Substitutions in a minibinder against the phosphohistidine phosphatase SixA

The starting design was an 88-residue minibinder modelled against SixA from Planctomycetota. Its first strand paired with the target's last strand and tail, making backbone hydrogen bonds from binder E52, G54 and Y56 to target R154, E152 and L150. Its second helix laid F33, F37 and I41 across a largely hydrophobic patch that included target V38, W149 and L151.

Target sequence: MRLLLIRHARAASSHHLPDAERPLTAEGRSEFERVARVVIDNGVTPGFIFYSPARRTTETASILAAVSGLPAHALDIAPWLALGSGCEEVLPRLAQLPSEVTALVGHEPIMSSLTSMLTGSGRLSFSPGTSACLEFDRKIEVGQGRLLWLLEPR

Starting design: MTEEEWEEEMDEFMEELEEAFEEFEDFEEALEFAMRFVRNILKLLEDDDDEEFGIYFFSPDGKRLMVIIFGSSGDDGKFPFFKIKLLE

Folding the sequences together gives this model.
């Protein structure tokens, strides 16, 4: 079982918009599309995507879904990934995942906190568009994940 | 850079990856991913793109970290650069 933890791609710093309405930049969109294609070509294709209810996470999830060839019903909005959520909101949701490879598209600091907690690894920050691949033998459990890789656009 | 020079640089980089992973017990899946990912993403970069990526791998005991920094730089956009670090 694999879990993809993804921080949304680079988003506009528009001070004229509410935070939840900030779109991806053109650069962020193009950058994430390239990364997603390589990840998929390396055999890590998600069967389901959960995403935070922000525009930037929705747009990031949409790019991933398009590259992965996923239908609309393989994506679901996840309020438990919203900005300000902690691991206590997320962990119960990981008990019954709909796919052998499931992607979560969210924000910092929750993505780095989840990665550290699930694997027992040192802390790695997620720059925008960063993806981490975690592997579990059976169920997703704290401290039982293996960090296969973390890929950061710099 | 010519196509031959690029291929030589990539071969040298792949050799450095293999040597680094030999010191980093039981990392065969990570090596396979890193080799394919670096080769494929560098082919997608445009000549004048200054993009840089970091790949991070932890040892099974969580005490060692391998960091691979790579990208494409410069005027021709086909010159790879990379750096491999093993940390404790």
């Amino acid at each position: 079982m694999r879990l993809l933890l993804i921080r949304h791609a680079r988003a506009a710093s528009s001070h004229h918009l509410p935070d939840a309405e900030r779109p991806l930049t053109a650069e962020g969109r193009s950058e994430f599309e390239r990364v997603a294609r390589v990840v998929i070509d390396n055999g890590v294709t998600p069967g389901f995507i959960f995403y935070s209810p922000a525009r930037r996470t929705t747009e990031t999830a949409s790019i991933l879904a398009a590259v992965s060839g996923l239908p609309a019903h393989a994506l679901d909005i996840a309020p438990w990934l919203a900005l300000g959520s902690g691991c206590e909101e997320v962990l119960p949701r990981l008990a019954q995942l709909p796919s052998e490879v499931t992607a979560l598209v969210g924000h910092e600091p929750i993505m780095s906190s989840l990665t550290s907690m699930l694997t027992g690894s040192g802390r790695l920050s997620f720059s925008p568009g960063t993806s981490a691949c975690l592997e579990f033998d059976r169920k997703i459990e704290v401290g039982q994940g293996r960090l296969l890789w973390l890929l950061e656009p710099r | 850079m010519t196509e031959e020079e690029w291929e030589e640089e990539m071969d040298e980089f792949m050799e450095e990856l293999e040597e680094a992973f030999e010191e980093f017990e039981d990392f065969e899946e990570a090596l396979e991913f890193a080799m394919r990912f670096v080769r494929n993403i560098l082919k997608l970069l445009e000549d004048d793109d200054d993009e840089e990526f970091g790949i991070y791998f932890f040892s099974p005991d969580g005490k060692r970290l391998m960091v691979i920094i790579f990208g494409s730089s410069g005027d021709d956009g086909k010159f790879p650069f990379f750096k491999i670090k093993l940390l404790e």

All structures and binding changes here were computed from predicted interfaces, and none were measured.

Trial 1. With F37M, N40S, L45Y and E52D, predicted affinity for the target increased. Binder F37 had rested on target V38, V39 and L151, whereas the flexible methionine reached W149 and L151 and made a backbone hydrogen bond with N42. Binder S40 also hydrogen-bonded to target N42, so better engagement of that residue may have helped. Binder Y45 made no lasting contact, and the shorter D52 lost a salt bridge to target R154 but kept its backbone pairing. This became the working design.

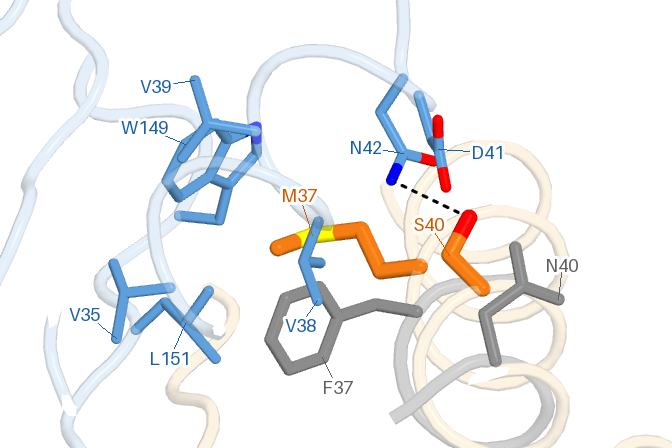
F37M and N40S near target V38, N42, W149 and L151, with old side chains gray, new ones orange and target residues blue. Each close-up shows one of several predicted models, with close polar atoms joined by dashes; a bond that most other predictions lack is treated as absent in the text.

Trial 2. Should R36S and F57L be made, the model indicated, recognition would deteriorate sharply. Binder S36 gained a hydrogen bond to target N42, but M37 lost its own. Binder L57 still touched target W149, though perhaps less snugly than a flat ring had. These modest changes did not explain so large a drop, and the pair was discarded.

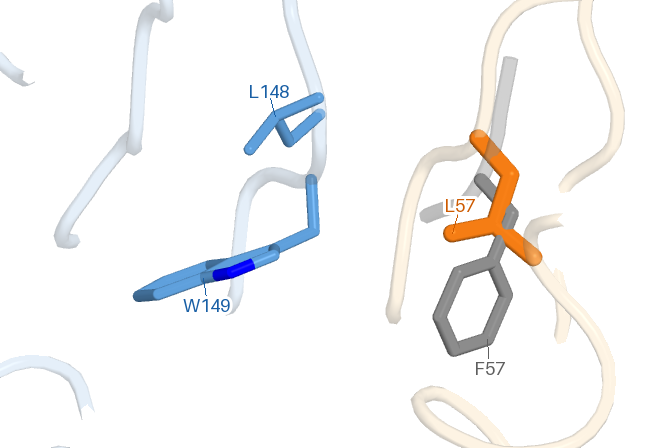
F57L beside target L148 and W149.

Trial 3. It seemed that R36N, D52N, F53L and F58V left predicted affinity far lower. The model could not place this variant reliably. Binder R36 had only grazed the target, but D52 had paired with target R154, F53 had covered V35 and L151, and F58 had lain against L124 and L147. Trimming both rings while removing a charge near R154 may have been too much at once. None was kept.

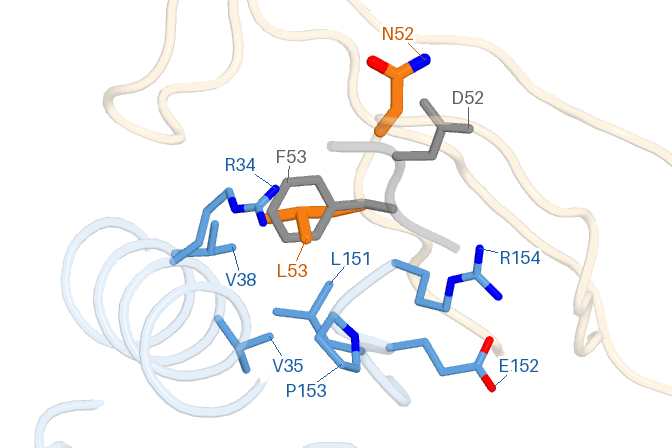
F53L and D52N near target V35, L151 and R154.

Trial 4. Computed affinity fell steeply with E29K, S40M, F58D and R64M, and no dependable pose emerged. Binder E29 had formed a salt bridge with target R146, which lysine would repel, and methionine could not reproduce serine's hydrogen bond to target N42. Aspartate at binder 58 would put a charge among the target's leucines, including L124, which binder R64 had also touched. The working design stood.

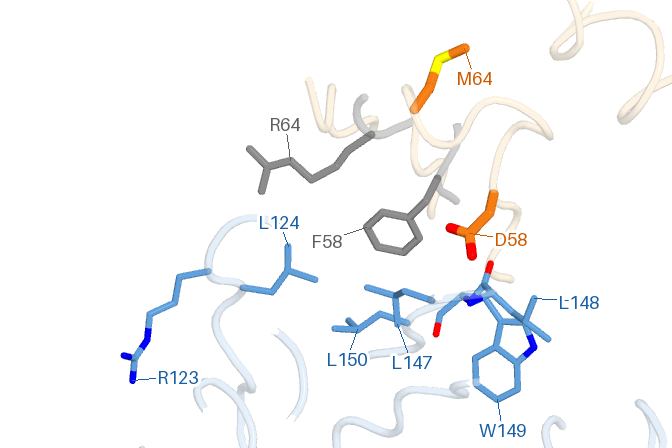
F58D and R64M overlaid on the earlier pose, near target L124, L147 and L150.

Trial 5. Were E29K, R36H, L44Q and F53Y made, recognition was expected to be much poorer. The binding mode became uncertain. Besides repeating the charge reversal in the binder's helix, this set made L44 polar where it had leaned on target R34 and R37. It also added a hydroxyl to the ring facing target V35 and L151, where a hydrogen-bond partner was probably lacking. The set was dropped.

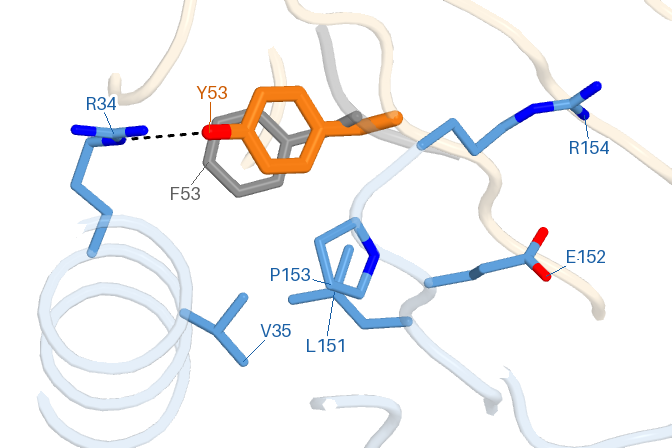
F53Y near target R34, V35 and L151.

Trial 6. F33Y, D52T, F57G and F58W appeared to leave modelled affinity far lower, with no trustworthy placement. Glycine removed the binder ring that had met target W149 and probably loosened the pairing strand. The enlarged rings at binder 33 and 58 may have crowded target L148 and L147, and T52 gave up the charge beside target R154. None was retained.

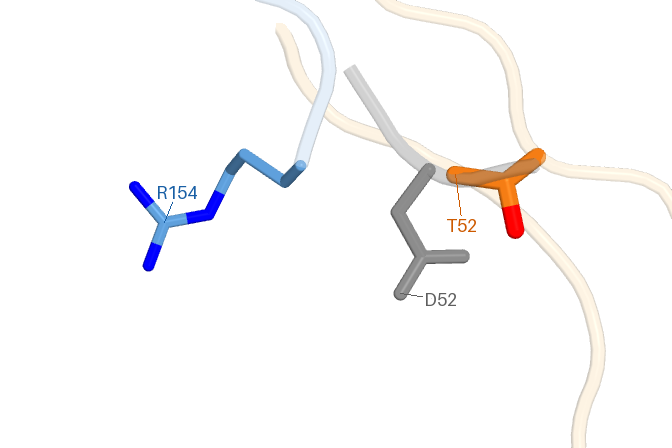
D52T overlaid on the earlier pose, beside target R154.

Trial 7. The D11E, D48E and P80I variant's predicted affinity decreased greatly, and its pose was unresolved. None of these binder positions had been in steady contact with the target, so contacts offered no explanation. Losing the loop proline might have disturbed the binder's fold. The working design was unchanged.

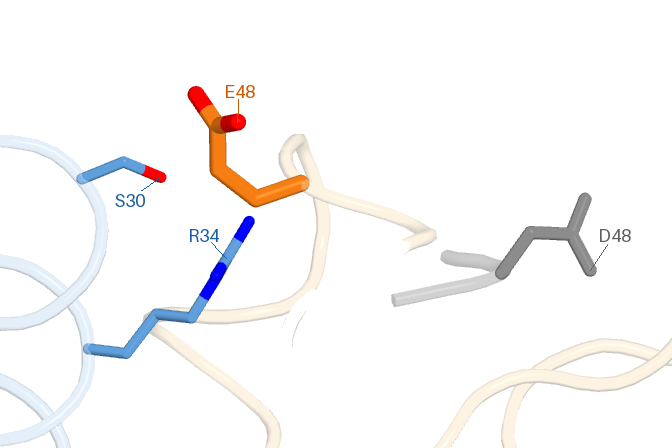
D48E overlaid on the earlier pose, near target S30 and R34.

Trial 8. With M37I, I41L, F53H and G54V, recognition was forecast to deteriorate badly. No convincing complex formed in the model. Binder 37 and 41 were reshaped where they had met target W149 and V38, and polar histidine replaced the ring on target V35 and L151. Valine at binder 54 could offer no side-chain hydrogen bond to target E152. All were rejected.

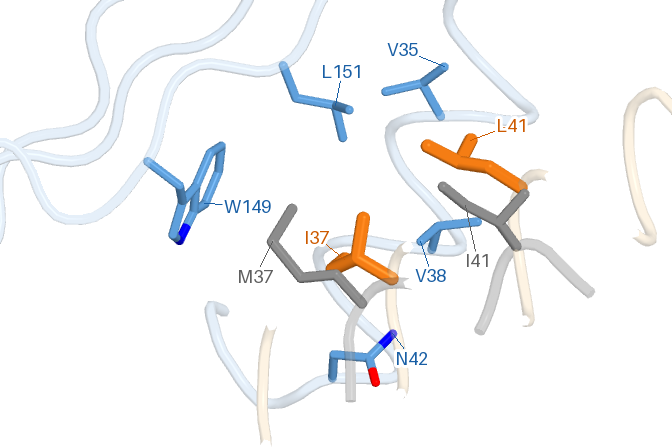
M37I and I41L near target V38, N42, W149 and L151.

Trial 9. F33I, D48E and G54N seemed to leave predicted affinity higher. Binder I33 kept phenylalanine's contact with target L148 and added W149. The longer E48 reached target R34 for a salt bridge that aspartate had not made, so it was probably not what spoiled trial 7. Binder N54 preserved the backbone pairing and added hydrogen bonds to target E152 and R154, fitting for an amide that both donates and accepts. All three were carried forward, their separate contributions unknown.

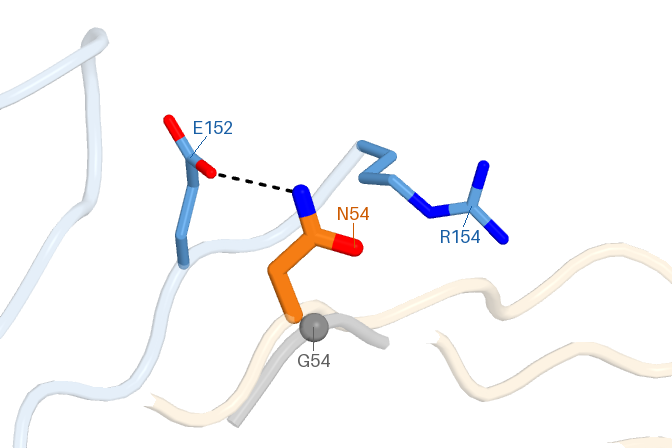
G54N beside target E152 and R154.

Trial 10. Computed affinity dropped a long way with M37K, I41T, F53L and F57Q, leaving the pose in doubt. These binder positions had covered target V35, V38, W149 and L151. Putting charged or polar groups there while shrinking F53 likely stripped away much of the hydrophobic interface. The variant was set aside.

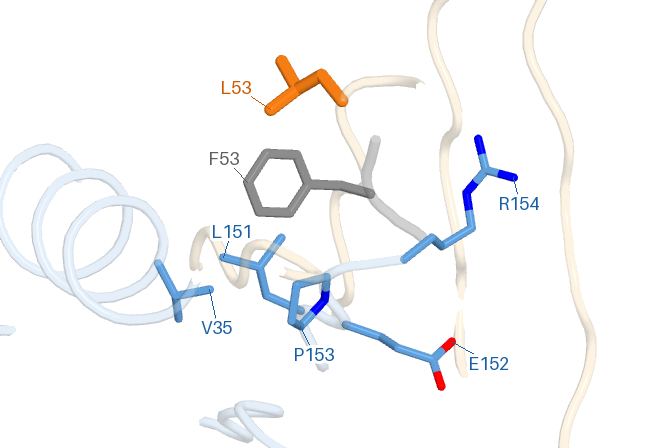
F53L overlaid on the earlier pose, near target V35, L151 and P153.

Trial 11. Should E29M, R36M, L44F and N54T be made, the prediction went, recognition would worsen. Binder M36 settled against target N42 and F44 reached V38, while M29 lost a faint contact with R146. Binder T54 kept the backbone pairing but lost asparagine's other bonds to target E152 and R154, which plausibly outweighed the extra packing. These were not adopted.

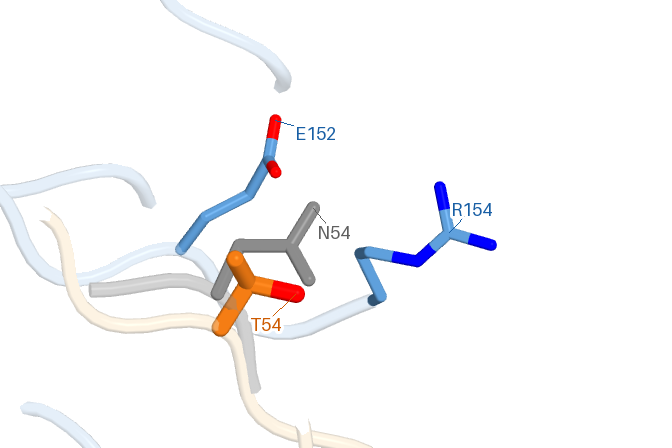
N54T beside target E152 and R154.

Trial 12. E51D, Y56A, F57Y and F58G evidently left modelled affinity far lower, without a credible pose. Binder Y56 had covered target L124 and L150, and F58 had covered S121 and L147, so alanine and glycine probably left that surface bare. The set also shortened the binder's acid facing target R34 and added a hydroxyl beside target W149. Nothing was kept.

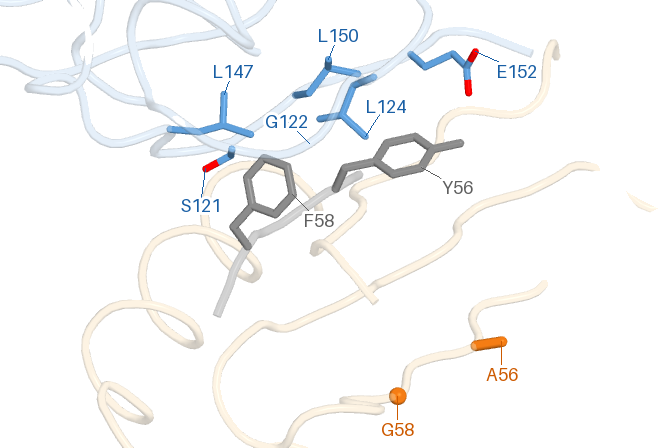
Y56A and F58G overlaid on the earlier pose, near target S121, L124, L147 and L150.

Trial 13. The W6I and I84P variant's predicted affinity decreased. Neither binder position held a steady target contact before or after, although the salt bridge from binder E48 to target R34 disappeared. The effect was presumably indirect, since proline disrupts strand hydrogen bonding and losing tryptophan can loosen a fold. The working design stayed.

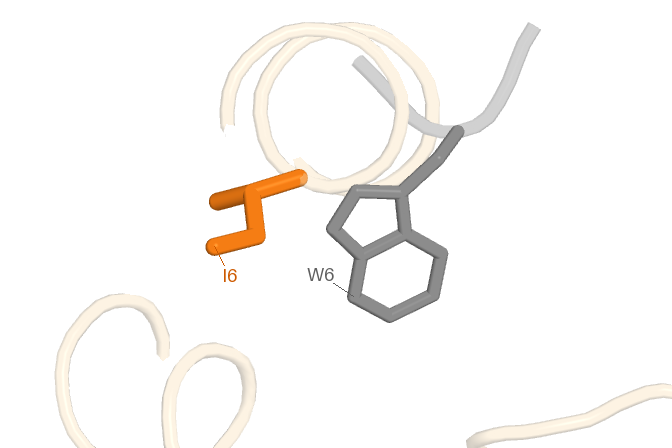
W6I, with the old binder overlaid on the new pose and no target residue close enough to draw.

Trial 14. With E51F and F58V, recognition was predicted to improve. Binder F51 gave up glutamate's salt bridge to target R34 and made no stable contact, but Y45 now lay against R34 and L44 against target R37. Binder V58 held target S121 and L147 while releasing G122 and L124. Valine suits strands, though it had also been in the losing set of trial 3, and the contacts did not clearly explain the gain. Both joined the working design.

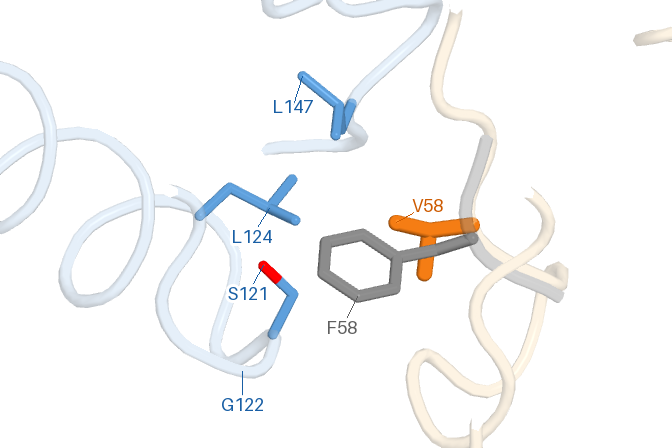
F58V near target S121, G122, L124 and L147.

Trial 15. M37Y, S40Q, F53W and N54D seemed to leave predicted affinity much lower. Binder Y37 and Q40 hydrogen-bonded to target W149 and N42, and W53 extended to E152. However, binder D54 put a negative charge beside target E152 where asparagine had hydrogen-bonded. The pose shifted, and binder E29 lost its salt bridge to target R146. Repulsion and the bulkier rings were both plausible causes, and the set was dropped.

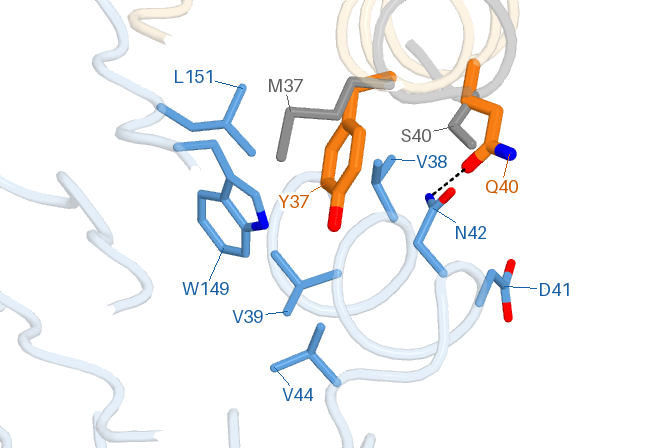
M37Y and S40Q near target V38, N42, W149 and L151.

The best design was the one from trial 14, combining F33I, F37M, N40S, L45Y, D48E, E51F, E52D, G54N and F58V. It had a confidently modelled interface and was predicted to bind far better than the start.

Final design: MTEEEWEEEMDEFMEELEEAFEEFEDFEEALEIAMRMVRSILKLYEDEDDFDFNIYFVSPDGKRLMVIIFGSSGDDGKFPFFKIKLLE

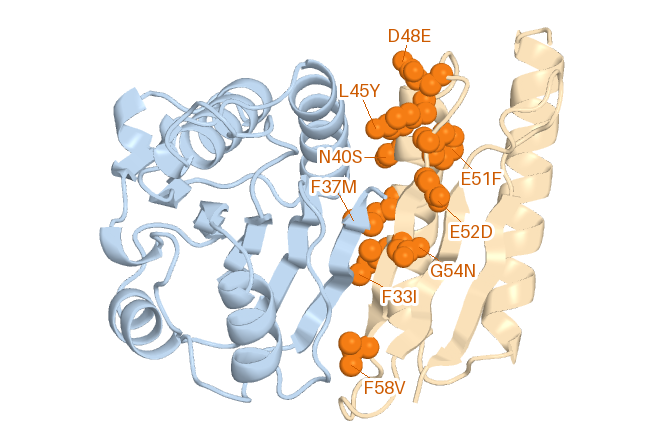
The whole final complex, with the target pale blue, the binder pale orange and side chains that differ from the start as orange spheres.

The predictions favored a binder strand pairing through positions 52, 54 and 56 with target R154, E152 and L150. Along it, they preferred a neutral amide at 54, phenylalanine at 53 over target V35 and L151, tyrosine at 56 over L124 and L150, and phenylalanine at 57 against W149. Binder 58 accepted valine as well as phenylalanine. On the helix, they favored hydrophobic I33, M37 and I41 over target W149, L151 and V38, and a small serine at 40. At the edges, binder glutamates at 29 and 48 met target R146 and R34.

Because substitutions always came in groups, the cautions are inferences. The predictions disfavored polar or charged groups on the hydrophobic patch, like charges facing target R146 or E152, replacing binder F53 or F57, cutting 56 to 58 down to alanine or glycine, and adding or removing prolines even away from the interface.